The binder covers a helical surface of a DUF1484 family protein from Burkholderiales, where leucines and alanines lie among charged and small polar side chains. It is an antibody Fv, numbered sequentially along each chain. All structures and binding outcomes described here are computational predictions, and none has been measured.

Target sequence: MEQKRKFVNQIVEMERLNRECAALIASAVSLDMGVPIERQQCRDSMRALRTLLVDMRTRSLQVEMYIAEYSDLTAASNDNIK

Starting design: VH: QVQLQESGPGLVKPSETLSLTCTVSGFSVSDYDLHWVRQAPGKGLEWLGVIESSGKTYYNTPFTSRLTISVDTSKNQFSLKLSSVTAADTAVYYCARTDFSSSIHWGQGTLVTVSS VL: EIVLTQSPDFQSVTPKEKVTITCRASQSVYVLVHWYQQKPDQSPKLLIKNATILESGIPSRFSGSGSGTDFTLTINSLEAEDAATYYCQQRYSYPLTFGQGTKLEIK

Predicted structure:
């Protein structure tokens, strides 16, 4: 069964994405919106940040679905006689 | 099922306007970022531009004066117009969509030849 | 504009071997690189998104790594059907740009 491996992989990828998101935000902190090239860099970084945040949200939802599936399997295993 | 299909004339005369339409199914053109990419025979891929879901367009630098990308929501289509074409514009033209998971869906491509 | 340089331009490989293709960006693109496979007379096919994420339906022998400026596509145990041209694309900054391509042939 690979469910535990899928869970760990999702968490590891979320940690990686979090570091990349932090780097994108940091790159934007000192940008001057009055300078055209820095304004474009900010747009690029914010677009990239949105892309990675959506990916992270999707992975978080997949982890939640895995937890629900695991709980169902555990509940089915415990539905024996009582 | 997401599908994209390019259509338009396969032959365009020099100095005229190349006009292509991408017909889509499985999604609304107003909801996604929509790209045009081309590939000259035997060459690599070249990004032409995008129309974002907001309606904003961005064009690759060599094409800013010649390229228009637009959307027709009533027909669920988006289009490319490239004016003042030369033989250098001969290529296979692809439409493509970026989805929210960063996946890219491509059309089949259509060859446009610029010749007298 | 961000230039992507792939290496090698061409490689003739034996089936079952490991193949490595590199893509170097002229400035940081973070992880915003996609890899594509293209066979003759076909549209590009997405293999890897955001540097490391395998696209659904793509065989697990394909993998990607890297961030910043240096990216790698790896094919573990090459299959005959993997003969194609491979492109990297940065999706961080407009204009979006592609590498020049790497052609793989079967010996």
């Amino acid at each position: 069964m690979e469910q535990k491996r899928k869970f760990v992989n999702q968490i590891v990828e979320m940690e990686r994405l979090n570091r990349e998101c932090a780097a994108l935000i940091a790159s934007a902190v000192s940008l001057d919106m009055g300078v055209p090239i820095e304004r474009q860099q900010c747009r690029d970084s914010m677009r990239a940040l949105r892309t990675l945040l959506v990916d992270m949200r999707t992975r978080s939802l997949q982890v939640e679905m895995y937890i629900a599936e695991y709980s169902d399997l555990t509940a089915a295993s415990n539905d024996n006689i009582k | 099922q997401v599908q994209l299909q390019e259509s338009g004339p396969g032959l365009v005369k020099p100095s005229e306007t190349l006009s292509l339409t991408c017909t889509v199914s499985g999604f609304s053109v107003s909801d996604y970022d929509l790209h045009w990419v081309r590939q000259a025979p035997g060459k690599g891929l070249e990004w032409l531009g995008v129309i974002e879901s907001s309606g904003k367009t961005y064009y690759n630098t060599p094409f800013t004066s010649r390229l228009t990308i637009s959307v027709d929501t009533s027909k669920n289509q988006f289009s490319l117009k490239l004016s003042s074409v030369t033989a250098a514009d001969t290529a296979v033209y692809y439409c493509a969509r970026t989805d929210f998971s960063s996946s890219i869906h491509w059309g089949q491509g259509t060859l446009v030849t610029v010749s007298s | 504009e961000i230039v992507l340089t792939q290496s090698p331009d061409f490689q003739s490989v034996t089936p079952k071997e490991k193949v490595t293709i590199t893509c170097r960006a002229s400035q940081s693109v973070y992880v915003l690189v996609h890899w594509y496979q293209q066979k003759p007379d076909q549209s590009p096919k997405l293999l890897i998104k955001n540097a490391t994420i395998l696209e659904s339906g793509i065989p697990s022998r394909f993998s990607g790594s890297g961030s910043g400026t240096d990216f790698t596509l790896t094919i573990n145990s090459l299959e005959a059907e993997d003969a194609a041209t491979y492109y990297c694309q940065q999706r961080y900054s407009y204009p979006l740009t592609f590498g020049q391509g790497t052609k793989l042939e079967i010996k």

At the start, the light chain supplies the main contacts. Its CDR-L1 lies over target Leu24, Ala48 and Leu52, CDR-L2 reaches target Arg16 and Arg59, and CDR-L3 meets the target stretch from Asp44 to Ala48. Each round modifies the reference, meaning the best design so far, and is compared with it.

## Round 1

Light-chain Val31Lys is predicted to bind far worse. In the reference, this CDR-L1 valine rests against target Glu20 and Leu52, whereas the variant has no reliable pose. Although lysine could in principle pair with the glutamate, its length and charge probably fit poorly beside the leucine.

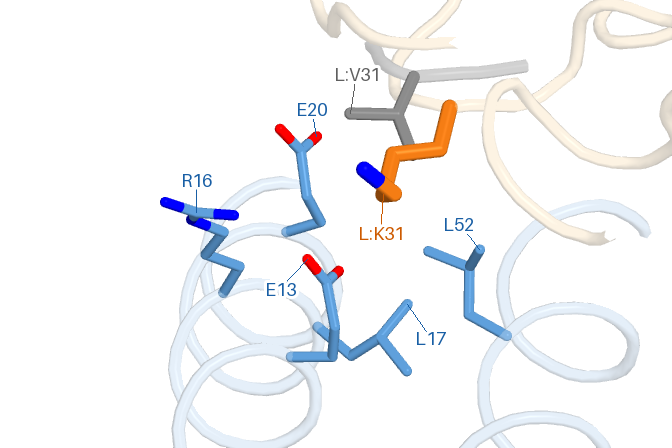
Light-chain Val31Lys near target Glu20 and Leu52, with the old side chain gray, the new one orange and target residues blue. Dashes in these pictures mark polar contacts in a single prediction; some don't hold up in repeat predictions, and the text doesn't count them.

## Round 2

Heavy-chain Glu52Gly is computed to be strongly unfavorable. The CDR-H2 glutamate only grazes target Arg47, yet without it the complex cannot be modelled confidently. Charge attraction, which needs little direct contact, may be involved, and glycine may also loosen the loop.

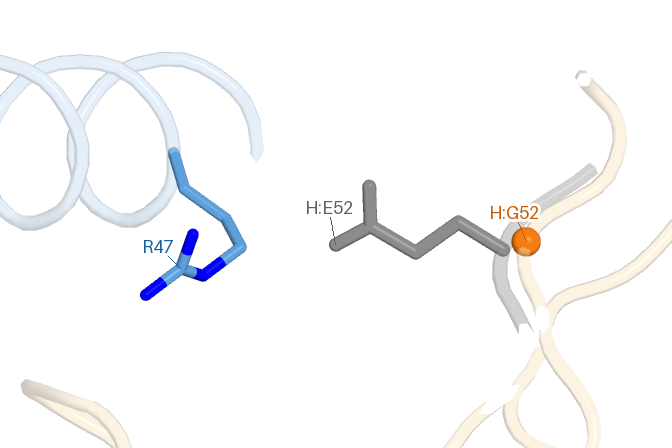
Heavy-chain Glu52Gly beside target Arg47, overlaid on the reference pose.

## Round 3

With light-chain Tyr94His, the design is a much poorer predicted binder. The CDR-L3 tyrosine lies against target Arg47, a pairing that can offer both packing and cation–π attraction. The variant's placement is uncertain, but histidine's smaller, less electron-rich ring is plausibly a poorer partner for arginine.

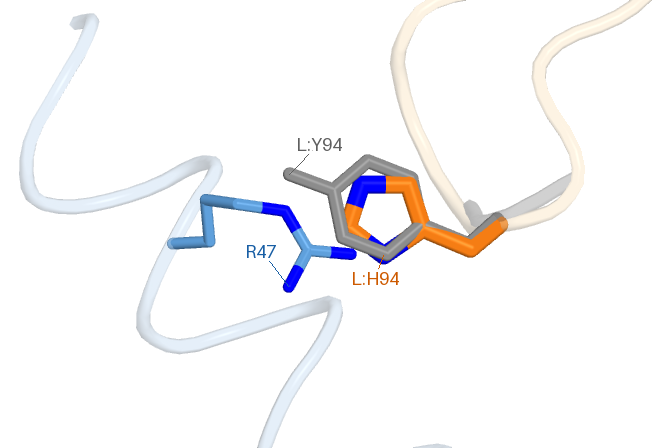
Light-chain Tyr94His and target Arg47, shown on the reference pose.

## Round 4

Heavy-chain Ser102Ala with light-chain Tyr30Asp/Ser93Arg is predicted to impair binding severely. Heavy-chain Ser102 only brushes target Thr51. Light-chain Tyr30, however, covers target Ala23 and Leu24 and hydrogen-bonds to Ser27, while light-chain Ser93 hydrogen-bonds to target Asp44. No dependable pose emerges. A carboxylate on the nonpolar patch or a bulky arginine in serine's place could be responsible, but the effects are not separated.

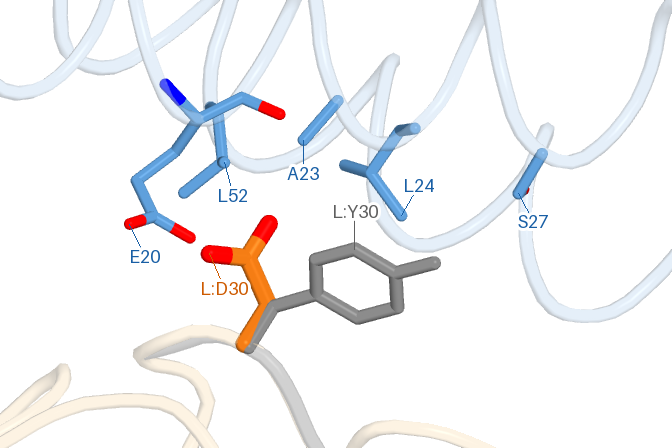
Light-chain Tyr30Asp on the reference pose, near target Ala23, Leu24 and Ser27.

## Round 5

Combining heavy-chain Thr57Ser with light-chain Tyr30Ser/Tyr94Gln is expected to give a far weaker binder. The threonine has no consistent target contact, while the tyrosines cover target Ala23 and Leu24 at one site and Arg47 at the other. Losing both rings may explain why the variant cannot be placed reliably.

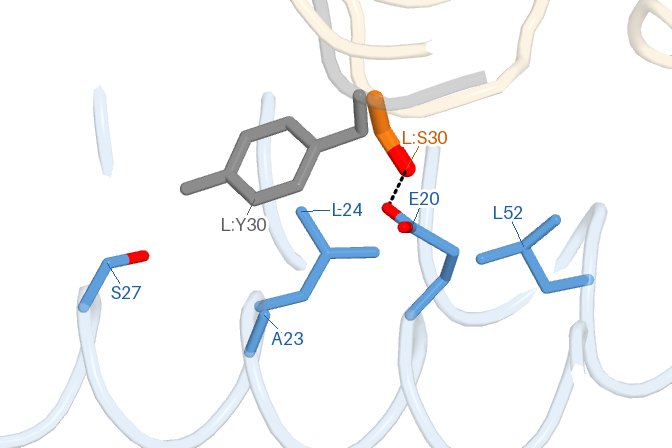
Light-chain Tyr30Ser with target Glu20, Ala23, Leu24 and Ser27.

## Round 6

Light-chain Tyr30Ser alone is predicted to bind far worse. It yields no trustworthy pose, so this change could by itself account for the preceding result. Serine keeps a hydroxyl but is probably too short to cover target Ala23 and Leu24 or to reach Ser27 as tyrosine does.

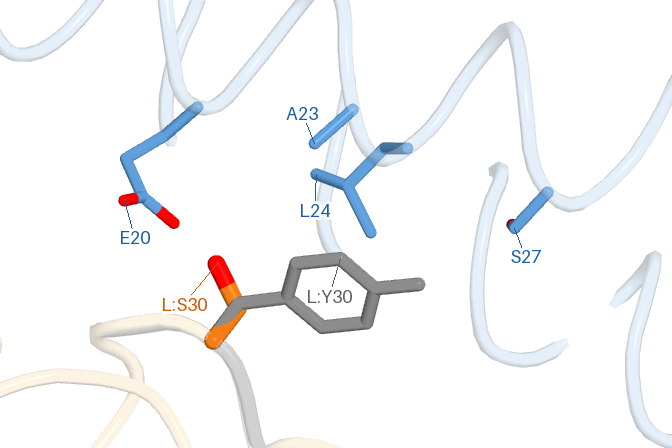
Light-chain Tyr30Ser superimposed on the reference pose beside target Ala23, Leu24 and Ser27.

## Round 7

Heavy-chain Glu52Trp with light-chain Leu32Phe/Tyr92His is computed to be highly unfavorable. Light-chain Leu32 fits against target Ala48, Thr51 and Leu52, and light-chain Tyr92 spans target Leu24, Asp44 and Ala48 while hydrogen-bonding to Ser45. The new contacts are unresolved. Crowding by phenylalanine, reduced coverage by histidine and loss of the heavy-chain charge near target Arg47 are all possible causes.

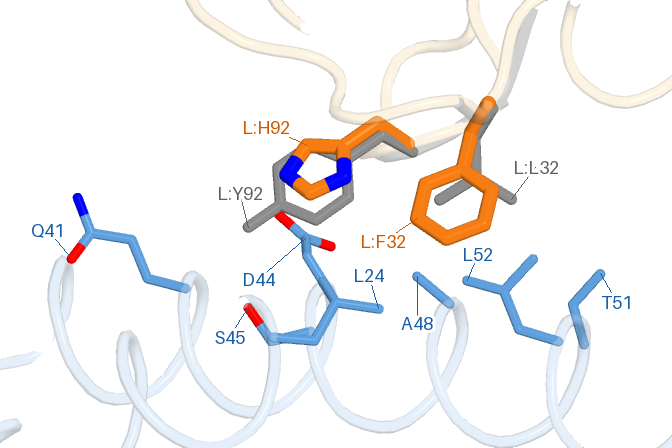
Light-chain Leu32Phe/Tyr92His on the reference pose, with target Leu24, Ser45, Ala48 and Leu52.

## Round 8

Heavy-chain Glu52Gln makes a much poorer predicted binder. Glutamine nearly preserves the shape of the glutamate beside target Arg47, yet no convincing complex results. Together with the glycine variant, this suggests that the negative charge matters despite the marginal contact.

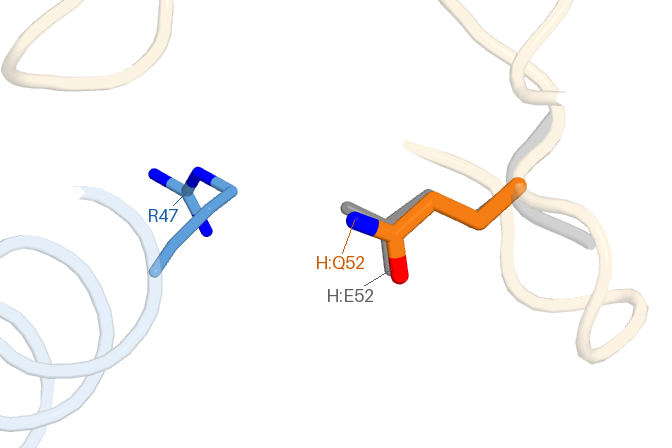
Heavy-chain Glu52Gln near target Arg47, placed on the reference pose.

## Round 9

Light-chain Tyr92Asn is predicted to impair binding greatly. Asparagine can form hydrogen bonds, but it is unlikely to reach target Ser45 while also covering Leu24, Asp44 and Ala48 as the tyrosine does. With no reliable pose for the variant, the value of the broad ring remains an inference.

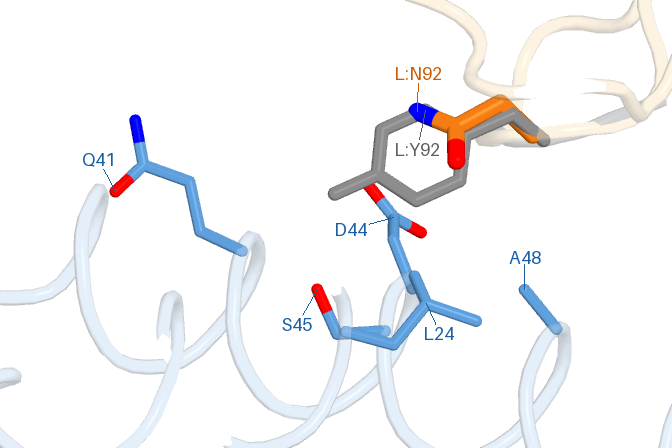
Light-chain Tyr92Asn on the reference pose among target Leu24, Asp44, Ser45 and Ala48.

## Round 10

The light-chain Val31Thr/Tyr92Trp/Ser93Lys variant is expected to be a much weaker binder. Judged from the old contacts, since the new ones are uncertain, threonine brings a hydroxyl toward target Leu52, tryptophan lacks the hydroxyl available to target Ser45, and lysine replaces the short partner of target Asp44. As in round 4, a positive charge near that aspartate does not rescue the combination, though its own effect is unknown.

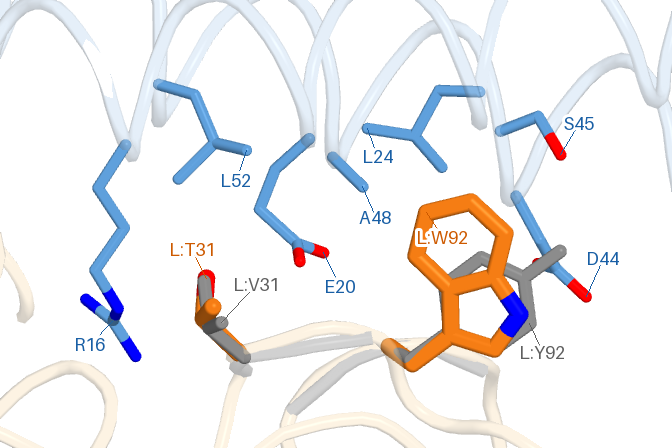
Light-chain Val31Thr/Tyr92Trp overlaid on the reference pose, with target Glu20, Leu24, Ser45 and Leu52.

## Round 11

Light-chain Tyr94Asn is computed to be very unfavorable. It removes the ring lying against target Arg47 and leaves the binding mode undefined. Since histidine also fares poorly here, the arginine appears to prefer a large aromatic face. The starting design remains the reference.

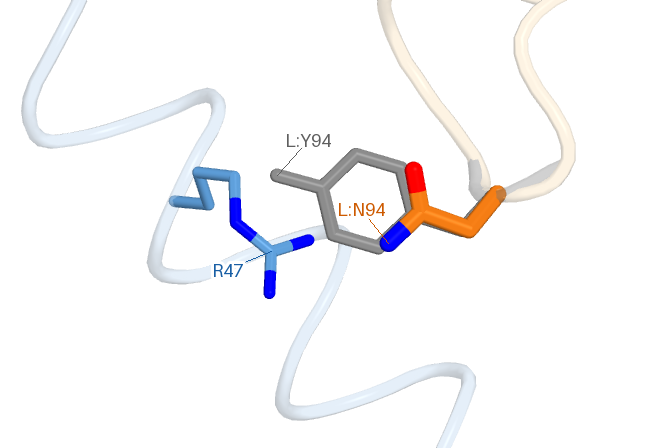
Light-chain Tyr94Asn beside target Arg47.

## Round 12

Heavy-chain Phe100Asp is predicted to bind better and is carried forward. Both the old and new CDR-H3 side chains only skim target Val54, so their contacts do not explain the gain. A small charged residue may suit this peripheral position better than a large hydrophobic ring.

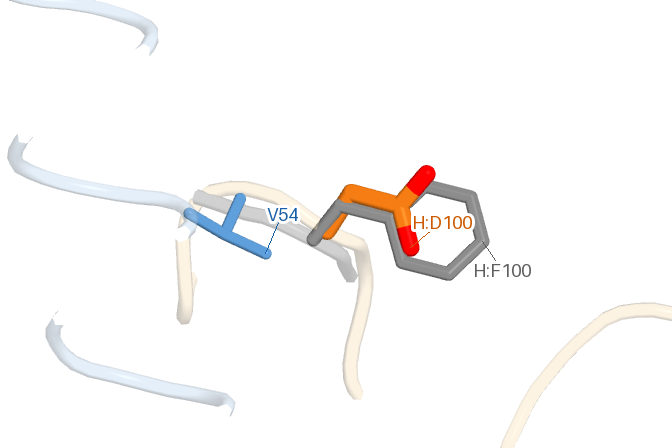
Heavy-chain Phe100Asp beside target Val54.

## Round 13

Heavy-chain Tyr58Phe with light-chain Asn50Ser/Thr52Leu is a far poorer predicted binder than the new reference. In that reference, light-chain Thr52 hydrogen-bonds to target Glu13 and Arg16, which a leucine side chain cannot do. Light-chain Asn50 makes only glancing contact with target Thr51 and Asp55, as does heavy-chain Tyr58 with target Arg43. The lost hydrogen bonds are a plausible cause, but the variant has no credible pose and no change is isolated.

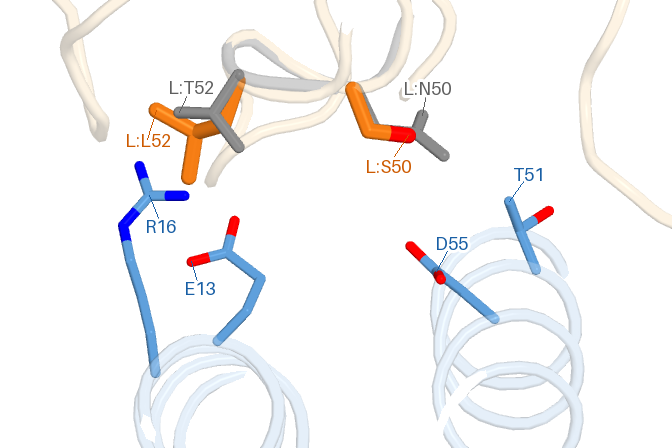
Light-chain Asn50Ser/Thr52Leu on the reference pose, with target Glu13, Arg16, Thr51 and Asp55.

## Round 14

Light-chain Tyr30Val is predicted to bind worse and is not kept. Valine contacts target Glu20 instead of Ala23 and Leu24. Elsewhere, light-chain Val31 loses target Leu52, light-chain Ile53 loses target Arg59, and light-chain Thr52 no longer hydrogen-bonds to target Glu13. These losses suggest that the tyrosine helps seat both CDR-L1 and CDR-L2.

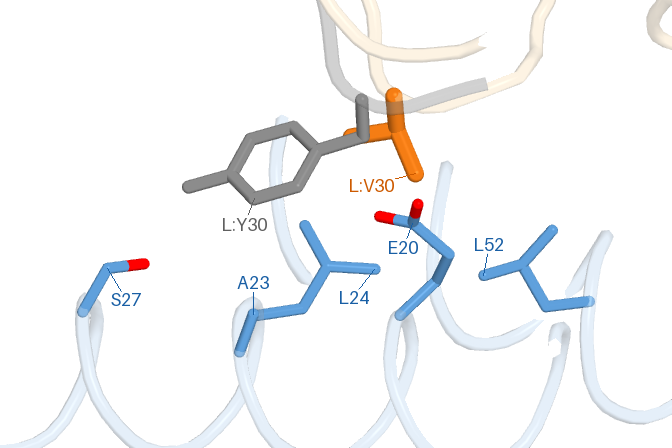
Light-chain Tyr30Val with target Glu20, Ala23 and Leu24.

## Round 15

Light-chain Tyr30Phe/Leu32Ile/Tyr94Leu is predicted to impair binding sharply. The changes remove a hydroxyl from the ring over target Ala23 and Leu24, shift the branching against target Ala48 and Thr51, and take the ring away from target Arg47. The variant cannot be positioned with confidence. Hydrophobicity alone seems insufficient at one or more of these sites.

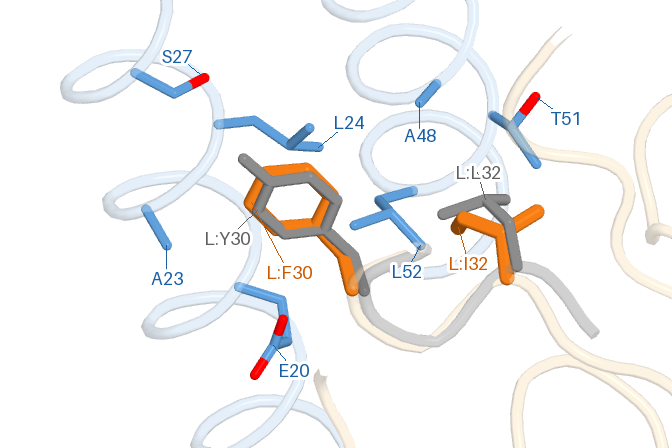
Light-chain Tyr30Phe/Leu32Ile near target Ala23, Leu24, Ala48 and Thr51.

## Round 16

With light-chain Ile53His, the design is expected to be a stronger binder and becomes the reference. Histidine retains isoleucine's contact with target Arg59 and adds a hydrogen bond to target Asp55. Nearby, light-chain Asn50 now also bonds to that aspartate and rests against target Leu52, although light-chain Thr52 loses its bond to target Arg16. A polar ring probably suits this charged patch because it can both pack and hydrogen-bond.

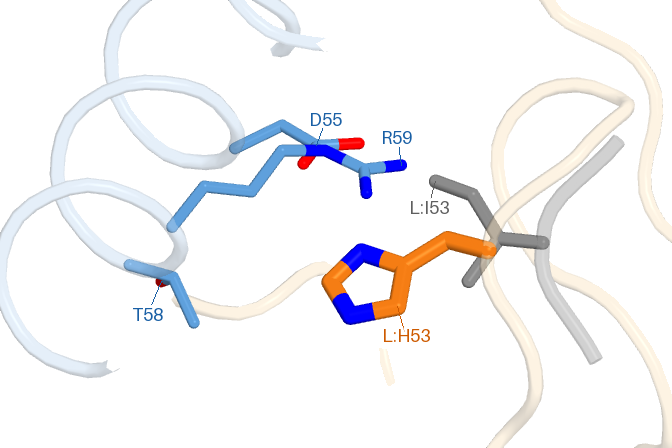
Light-chain Ile53His with target Asp55, Thr58 and Arg59.

## Round 17

Heavy-chain Ser102Gly/Ile104Thr with light-chain Leu96Phe is predicted to improve binding, and all three changes are kept. Heavy-chain position 102 still only brushes target Thr51, and heavy-chain position 104 has no persistent contact before or after. Light-chain Phe96 just reaches target Arg47, whereas the leucine makes no steady contact, and heavy-chain Asp100 now settles against target Val54. An adjustment of CDR-H3 may be involved, but no single change can be credited.

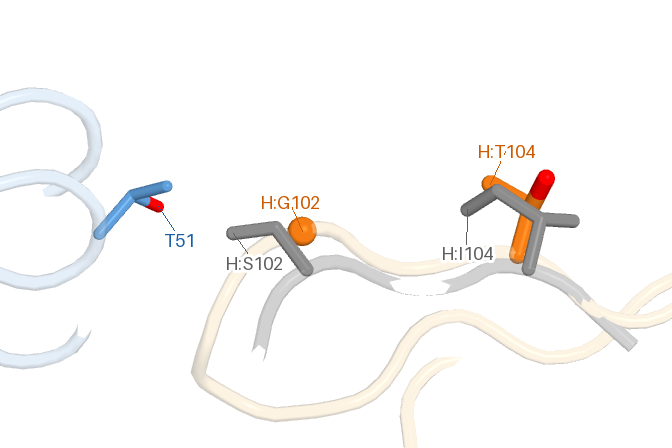
Heavy-chain Ser102Gly/Ile104Thr with target Thr51.

## The resulting design

The best design carries heavy-chain Phe100Asp/Ser102Gly/Ile104Thr and light-chain Ile53His/Leu96Phe. It is predicted to bind far better than the start, and its interface is modelled with moderate confidence.

Final design: VH: QVQLQESGPGLVKPSETLSLTCTVSGFSVSDYDLHWVRQAPGKGLEWLGVIESSGKTYYNTPFTSRLTISVDTSKNQFSLKLSSVTAADTAVYYCARTDDSGSTHWGQGTLVTVSS VL: EIVLTQSPDFQSVTPKEKVTITCRASQSVYVLVHWYQQKPDQSPKLLIKNATHLESGIPSRFSGSGSGTDFTLTINSLEAEDAATYYCQQRYSYPFTFGQGTKLEIK

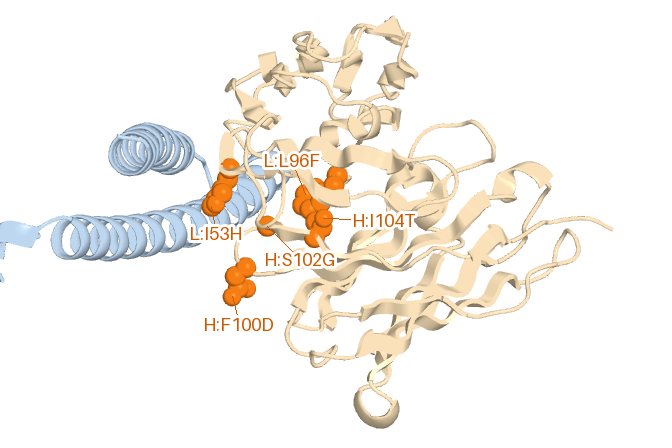
The whole final complex, with the target pale blue, the binder pale orange and side chains that differ from the start as orange spheres.

The predictions favor an interface carried by the light chain, with tyrosines at light-chain position 30 over target Ala23 and Leu24, position 92 against target Asp44, Ser45 and Ala48, and position 94 against target Arg47. Aliphatic light-chain Val31 and Leu32 cover the area around target Leu52. The charged patches are met by compact hydrogen-bonding residues: light-chain Asn50 and His53 at target Asp55, light-chain Thr52 at target Glu13 and Arg59, and light-chain Ser93 at target Asp44. Support for light-chain positions 32, 50, 52 and 93 is less direct, because they change only in combinations.

On the heavy chain, the predictions favor glutamate at position 52, near target Arg47, and aspartate over phenylalanine at position 100, beside target Val54. They argue against shrinking the three light-chain tyrosines, placing lysine at light-chain position 31, or neutralizing heavy-chain Glu52, however slight its contact appears.